Antibody mutations against a SAR116 cyclic nucleotide-binding domain

The binder covers a short helix near the target's N-terminus, the strands beside it and their neighbouring loops, a surface that mixes hydrophobic and charged side chains. The target is a cyclic nucleotide-binding domain-containing protein from the SAR116 cluster, possibly just one domain of it. All structures and binding effects here are computed, not measured.

Target: MNYDFEKLAANFSRRFLKAGDVLFREGDTNGDGYIIETGELELIRNEGDTKIRTAVLGEGEVLGVWKILFANNARYFTAKTTVKTAVIVIPEAHLQAMLDQADPFLLHCFRKWLDVSRQYMKGSSSK

Starting antibody Fv: VH: EVKLVESGGGLVQPGGSLRLSCATSGFTFSDYRMAWVRQPPGKALEWLAFISSLSNGETTDYSASVKGRFTISRDNSQSILYLQMNTLRAEDSATYYCARAHPVIYVMRYWGQGTLVTVSA VL: QVLMTQTPLSLPVSLGDQASISCRSSQSVLDSNGTNYLEWYLQKPGQSPKLLIYKASNEFSGVPDRFSGSGSGTDFTLKISRVEAEDLGVYYCFQRGHSPYTFGGGTKLEIK

Here is the predicted structure of the unmutated complex.
């Protein structure tokens, strides 16, 4: 199956951020997804008084799309740029339409994998 | 830590054949579009070919100057890109670069250092 | 085939000058979604090319803000607001709007 991601992604808006800008905050309810076109983001979560830096994401990586797979639609992480960054914005409505048309078995598998991964991250607080 | 290293260049007679290799590391090779670009000594860059990722069907595209004579291919298990060059001509003499595309915008993001091909009688 | 014509072929400058390089394509590289598939690469002496600008006007990550790209369709310009010694080399425009994809002939930026 031929798939031109560049052409598909070109139909979405871009958002430009300076180093240190916040794309979204832990607790936000906006459900847009993002693809990093250029630059770098770090994912941060506060656990009590401690900031936990869980990942650094670079060009081509996707974030914020998994939020709509769960009943809780609040952001789990703060996403903050480390350098000048451009992201492609996937509107929440578009993500919801994709989910409504997705194979129910595939969605079940994704939810289970993500649920296990989130439980592991909550249980691993050493860093 | 993305690394691209071309090899297989050398001296070859007109009408001959040569296979270039591009050994890659530091990324999941099968996920990326790859390219070959050449540069004759003291002249401009010339794009030769693209090959798409595994998930995009490994489709190929060629410049008019090499179509039918050159074949781009990939070995995803070994993370090696190839350029098979047949029916070589003097004008094929150049430094040959491999490049890895950016995953989103398909620009030639990472380039190797090149390998020299000389086609001479 | 899309012909990419760069002018000038050679551009001698003093450090701190503004530099401007033109690239013209024989066919429009503007897609129906409003994207210009036009890139700028710099090849410094003895080095492989590297990306500066994509989609005509977007500075790639890590590219100094003194570089800017502009234009649409068939006419494109790369500007350097204050040339530094590290900017020397050959600049190429490259179109990916129409296969086969093509480079311009290059513009050599050099100190007078």
């Amino acid at each position: 199956m031929n798939y031109d991601f560049e052409k598909l992604a070109a139909n979405f808006s871009r958002r430009f951020l300076k180093a240190g800008d916040v794309l979204f905050r832990e607790g936000d309810t906006n459900g847009d997804g993002y693809i990093i076109e250029t630059g770098e983001l770090e994912l941060i979560r506060n656990e009590g008084d401690t900031k936990i830096r869980t990942a650094v994401l670079g060009e081509g990586e996707v974030l914020g799309v998994w939020k709509i797979l769960f009943a809780n639609n609040a952001r789990y992480f703060t996403a903050k740029t480390t350098v000048k960054t451009a992201v492609i914005v996937i509107p929440e409505a578009h993500l919801q339409a994709m989910l409504d048309q997705a194979d129910p078995f595939l969605l079940h598998c994704f939810r289970k994998w993500l649920d296990v991964s989130r439980q592991y991250m909550k249980g691993s607080s050493s860093k | 830590e993305v690394k691209l290293v071309e090899s297989g260049g050398g001296l070859v007679q007109p009408g001959g054949s040569l296979r270039l290799s591009c050994a890659t590391s530091g990324f999941t090779f099968s996920d990326y579009r790859m390219a070959w670009v050449r540069q004759p000594p003291g002249k401009a860059l010339e794009w030769l070919a693209f090959i798409s990722s595994l998930s995009n069907g490994e489709t190929t595209d060629y410049s008019a100057s090499v179509k039918g004579r050159f074949t781009i291919s990939r070995d995803n298990s070994q993370s090696i890109l190839y350029l098979q060059m047949n029916t070589l001509r003097a004008e094929d003499s150049a430094t040959y670069y491999c490049a890895r595309a950016h995953p989103v915008i398909y620009v030639m993001r990472y380039w190797g250092q090149g390998t020299l091909v000389t086609v001479s009688a | 085939q899309v012909l990419m014509t760069q002018t000038p072929l050679s551009l001698p400058v003093s450090l701190g000058d503004q530099a401007s390089i033109s690239c013209r394509s024989s066919q429009s590289v503007l897609d129906s979604n409003g994207t210009n598939y036009l890139e700028w690469y710099l090849q410094k002496p003895g080095q492989s090319p590297k990306l500066l600008i994509y989609k005509a006007s977007n500075e790639f990550s890590g590219v100094p803000d003194r570089f800017s790209g502009s234009g649409s369709g068939t006419d494109f310009t790369l500007k350097i607001s204050r040339v530094e010694a590290e900017d020397l080399g050959v600049y190429y425009c490259f179109q990916r709007g129409h296969s086969p994809y093509t480079f311009g002939g290059g513009t050599k930026l050099e100190i007078k």

Numbering runs sequentially along each chain, without an antibody scheme. Binder residues are marked heavy or light. Each design is made from and compared with the best so far, called the reference.

1. Light E59P with light F60N is predicted to be neutral. Light Phe60 rests against target Thr38, a contact asparagine does not hold, while position 59 trades a glancing touch on target Lys84 for one on Thr38. New hydrogen bonds from heavy His102 to the target backbone may compensate. The start remains the reference.

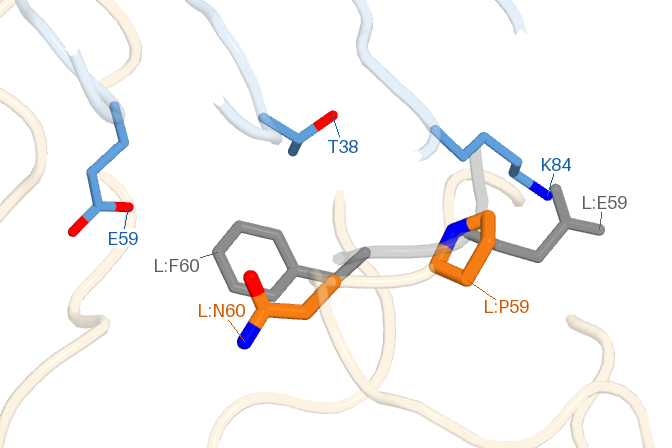
Light F60N and E59P near target Thr38, Glu59 and Lys84, with old side chains gray, new ones orange and target residues blue. In every panel, a dashed line is a polar contact in that particular model; the description keeps to bonds found in a majority of the models.

2. With heavy I105Y, R109G and Y110F plus light N58V, predicted affinity falls sharply. No reliable binding mode emerges, so only the old contacts offer clues. Glycine cannot replace heavy Arg109's salt bridge to target Glu59, valine lacks the amide that light Asn58 offers target Arg14, and tyrosine at heavy 105 may crowd target Glu37.

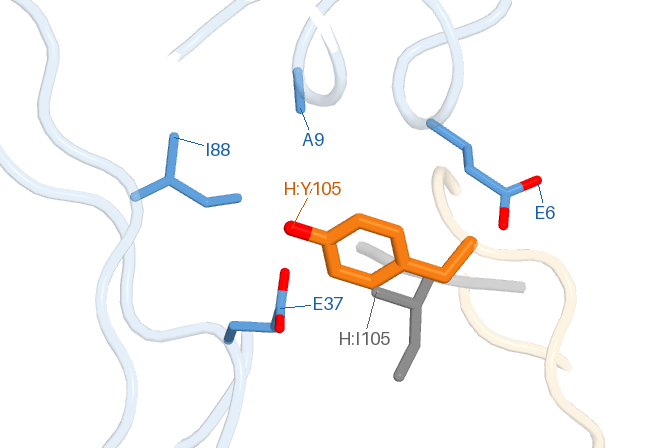
Heavy I105Y, overlaid on the reference pose, near target Glu6, Ala9, Glu37 and Ile88.

3. Heavy Y106E with light D31E, N58I and R96P is predicted to bind more weakly. Its placement is uncertain, but charge offers a plausible explanation. Target Glu6 loses its salt-bridge partner, light Arg96, and its aromatic neighbour, heavy Tyr106, becomes another acid.

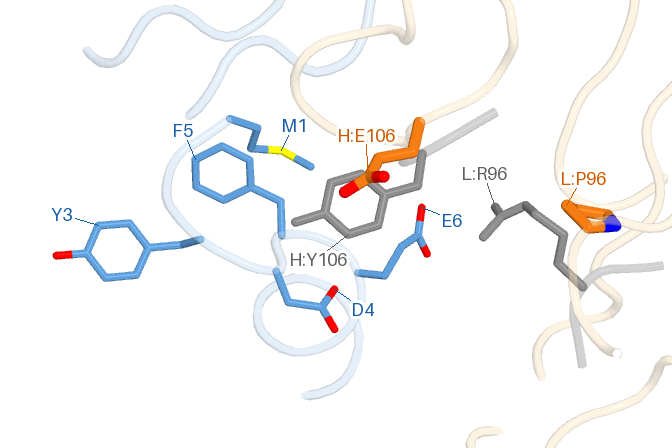
Heavy Y106E and light R96P near target Tyr3, Asp4, Phe5 and Glu6.

4. Combining heavy H102M, V104F and I105S with light N58F makes the modelled interaction weaker. Heavy Phe104 reaches beyond target Phe5 to Ala9 and Ile35, and light Phe58 meets target Phe16. However, the binder shifts, light Tyr37 leaves target Glu6, and the hydrogen bonds of heavy His102 and light Asn58 disappear. The new rings may be too bulky for the original fit.

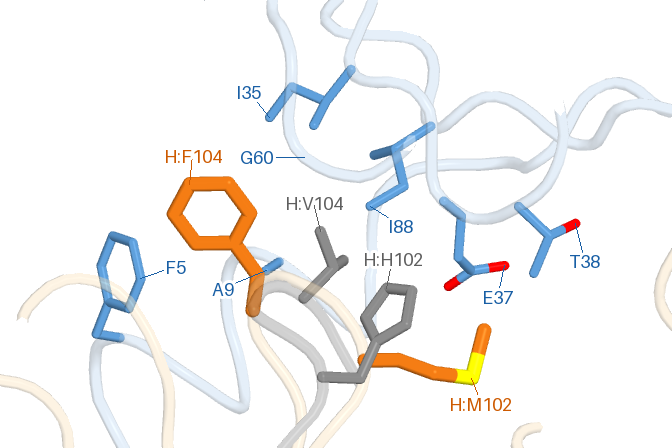
Heavy V104F and H102M near target Phe5, Ala9, Ile35 and Glu37.

5. The modelled interface improves with heavy V104I and Y110I. Valine at 104 contacts target Phe5, whereas isoleucine also reaches Ile35 and forms a backbone hydrogen bond with Glu6. Position 110 merely gives up a faint contact with target Glu59. Better filling of the hydrophobic patch is the likelier cause, though neither mutation is tested alone. This becomes the reference.

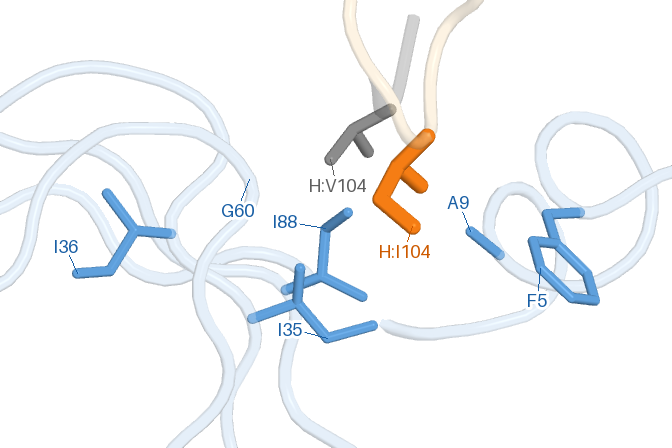
Heavy V104I among target Phe5, Ala9, Ile35 and Ile88.

6. Heavy N56E, H102M and I105S together are predicted to be beneficial. Like the asparagine before it, heavy Glu56 hydrogen-bonds to target Tyr3's backbone, but it also lies against Tyr3 and Phe5 and bonds to Phe5's backbone, despite the like charge of Asp4 nearby. Heavy Met102 stays against target Glu37 without histidine's hydrogen bond, position 105 switches from Glu37 to Glu6, and heavy Arg100 gains a salt bridge to target Glu59. All three carry forward. Since H102M and I105S also appear in design 4, their effect seems to depend on the accompanying mutations.

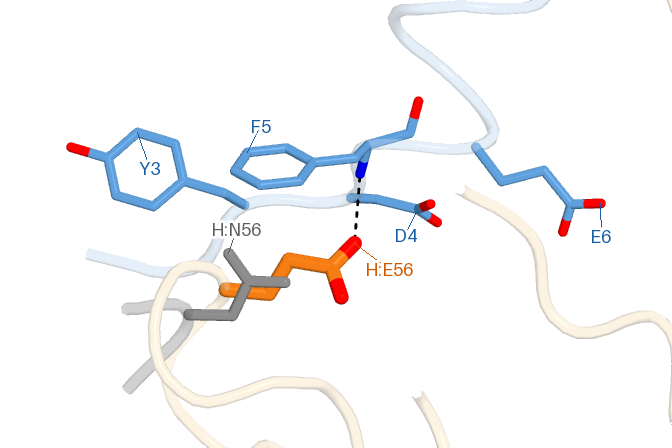
Heavy N56E beside target Tyr3, Asp4, Phe5 and Glu6.

7. Heavy S105K with light N58L and F60S is predicted to be strongly deleterious. The complex cannot be modelled reliably. In the reference, these positions contact target Glu6, Phe16 and Thr38, respectively. Lysine might seem suited to the nearby acids, but it may not fit where serine sits, and light Ser60 offers Thr38 little surface.

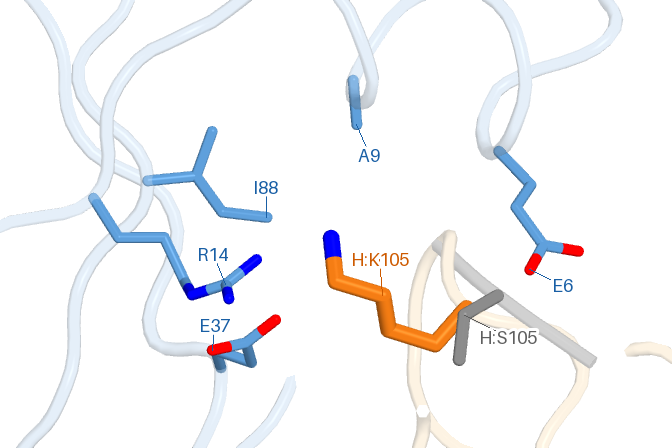
Heavy S105K near target Glu6, Ala9, Arg14, Glu37 and Ile88.

8. The modelled interaction gets much weaker with heavy Y106G and light Y37F. Both tyrosines contact target Glu6 in the reference, the heavy one through its backbone. Glycine may loosen that loop, and phenylalanine removes a hydroxyl near the acid. Without a dependable pose, both ideas remain tentative.

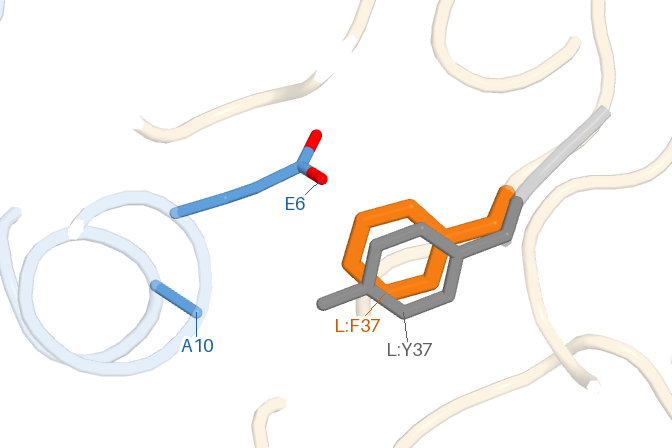
Light Y37F, overlaid on the reference pose, near target Glu6 and Ala10.

9. Light D31I, T35I, Y37K and Y54R send predicted affinity steeply down. No convincing complex forms. Positions 31 and 35 only graze target Ala10 in the reference, but light Tyr37 lies against target Glu6, and light Tyr54 hydrogen-bonds to Glu37 while covering Thr38. Flexible positive side chains may be poor substitutes for those rings, even beside acids.

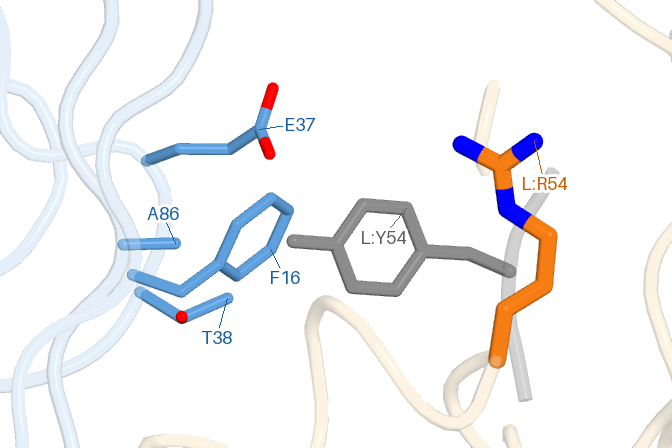
Light Y54R, overlaid on the reference pose, near target Phe16, Glu37, Thr38 and Ala86.

10. Heavy T59D and Y106I with light S61T and R96K are predicted to bind far more weakly. The docking is unresolved. Heavy Thr59 and light Ser61 originally touch target Asn2 and Val83, while the other two positions both hold target Glu6. Lysine keeps the charge at light 96 but may miss arginine's geometry.

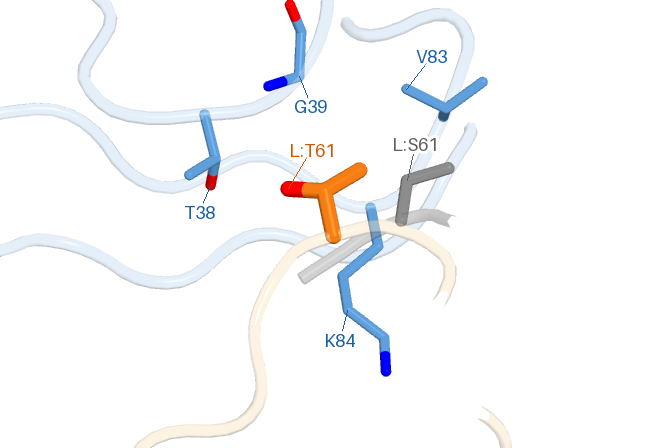
Light S61T, overlaid on the reference pose, near target Thr38, Gly39, Val83 and Lys84.

11. With heavy R33K and M102T plus light F60I, the modelled interface deteriorates badly. Light Ile60 preserves the contact with target Thr38, and heavy 33 loses only a marginal one with Phe5. Heavy Thr102, however, no longer covers target Glu37, and heavy Arg100's salt bridge to target Glu59 disappears. A short, branched residue at 102 may unsettle CDR-H3.

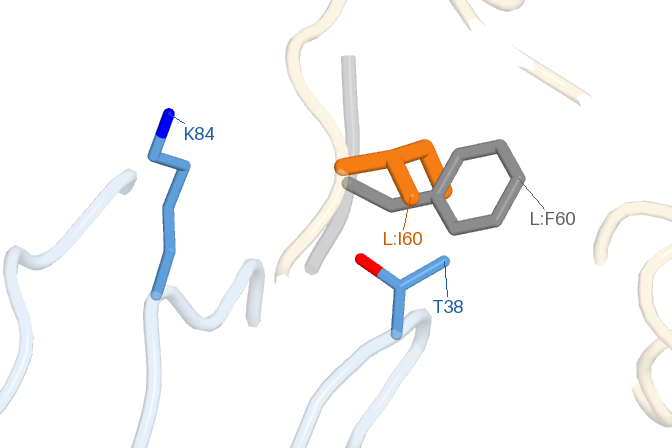
Light F60I near target Thr38 and Lys84.

12. Predicted affinity falls a long way with heavy Y106H and light Y54L and N58E. The old residues engage target Glu6, Glu37 with Thr38, and Phe16, respectively, and none of the replacements keeps a stable contact. The binder moves, and heavy Ile104 comes away from target Ile35 and Ile88, suggesting that these residues help hold it over the hydrophobic patch.

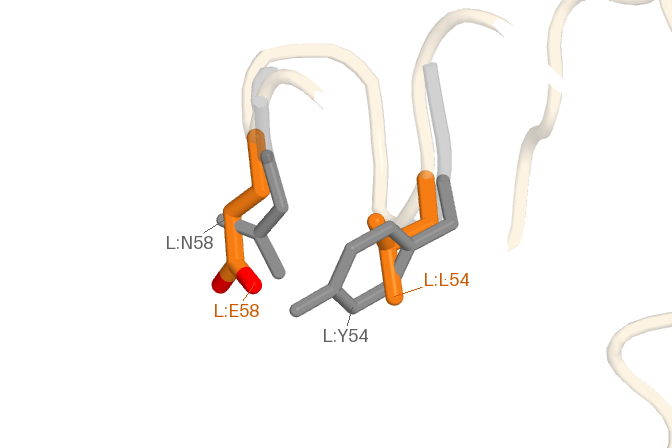
Light Y54L and N58E, with the reference overlaid on the new pose and no target residue close enough to draw.

13. Heavy R33F and R109Y with light D31F and N33Q are predicted to be highly deleterious. No trustworthy pose is found. The mutations remove heavy Arg109's salt bridge to target Glu59 and lengthen light Asn33, which sits against target Ala10 and hydrogen-bonds to Asn11. The phenylalanines also add bulk where contact was slight.

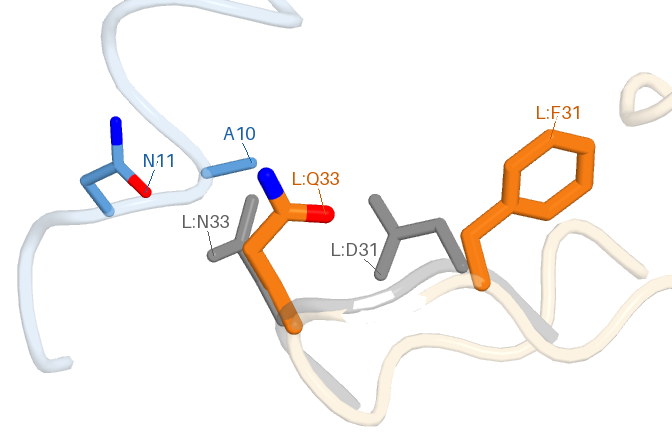
Light N33Q and D31F, overlaid on the reference pose, near target Ala10 and Asn11.

14. Heavy R33K, S53N and I110Y with light F60I are predicted to bind more tightly. The new residues make only faint contacts: heavy 33 and 53 around target Phe5, heavy 110 at target Glu59, and light 60 at Thr38 and Lys84. These hardly explain the gain, which may be indirect, as heavy Ile104 regains its backbone bond with target Glu6 and light Glu59 settles against target Lys84. R33K and F60I also occur in design 11, which casts further suspicion on M102T there. This becomes the reference.

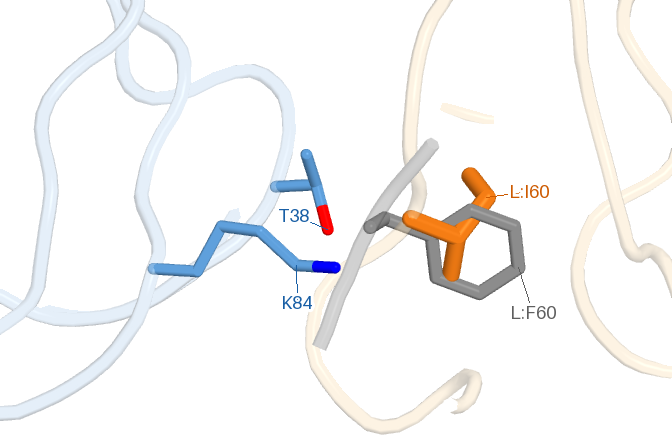
Light F60I beside target Thr38 and Lys84.

Design 14 is the best overall, with a confidently modelled interface and much stronger predicted binding than the start. It carries heavy R33K, S53N, N56E, H102M, V104I and I105S plus light F60I, with heavy 110 back to tyrosine.

Final sequence: VH: EVKLVESGGGLVQPGGSLRLSCATSGFTFSDYKMAWVRQPPGKALEWLAFISNLSEGETTDYSASVKGRFTISRDNSQSILYLQMNTLRAEDSATYYCARAMPISYVMRYWGQGTLVTVSA VL: QVLMTQTPLSLPVSLGDQASISCRSSQSVLDSNGTNYLEWYLQKPGQSPKLLIYKASNEISGVPDRFSGSGSGTDFTLKISRVEAEDLGVYYCFQRGHSPYTFGGGTKLEIK

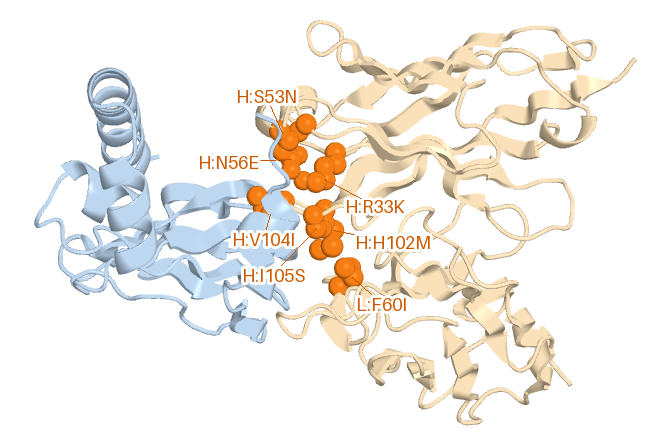
The final complex, with the target pale blue, the binder pale orange and side chains that differ from the start as orange spheres.

The predictions favor a medium-sized hydrophobic residue, isoleucine at heavy 104, against target Phe5, Ile35 and Ile88. They also favor glutamate at heavy 56 along target Tyr3 and Phe5, methionine at heavy 102 over target Glu37, and serine at heavy 105.

The target's acids appear to want both charged and aromatic partners. Glu6 pairs with light Arg96 and Lys55 and is flanked by heavy Tyr106 and light Tyr37. Target Glu59 pairs with heavy Arg100 and Arg109, and Glu37 hydrogen-bonds to light Tyr54. At the edge, target Lys84 meets the acidic light Glu59 and Asp65.

The predictions argue against replacing those tyrosines, heavy Arg109, light Arg96 or light Asn58, and against threonine at heavy 102 or long or bulky substitutes for serine at heavy 105. Every mutation was tried in combination, so these preferences are inferences about each position.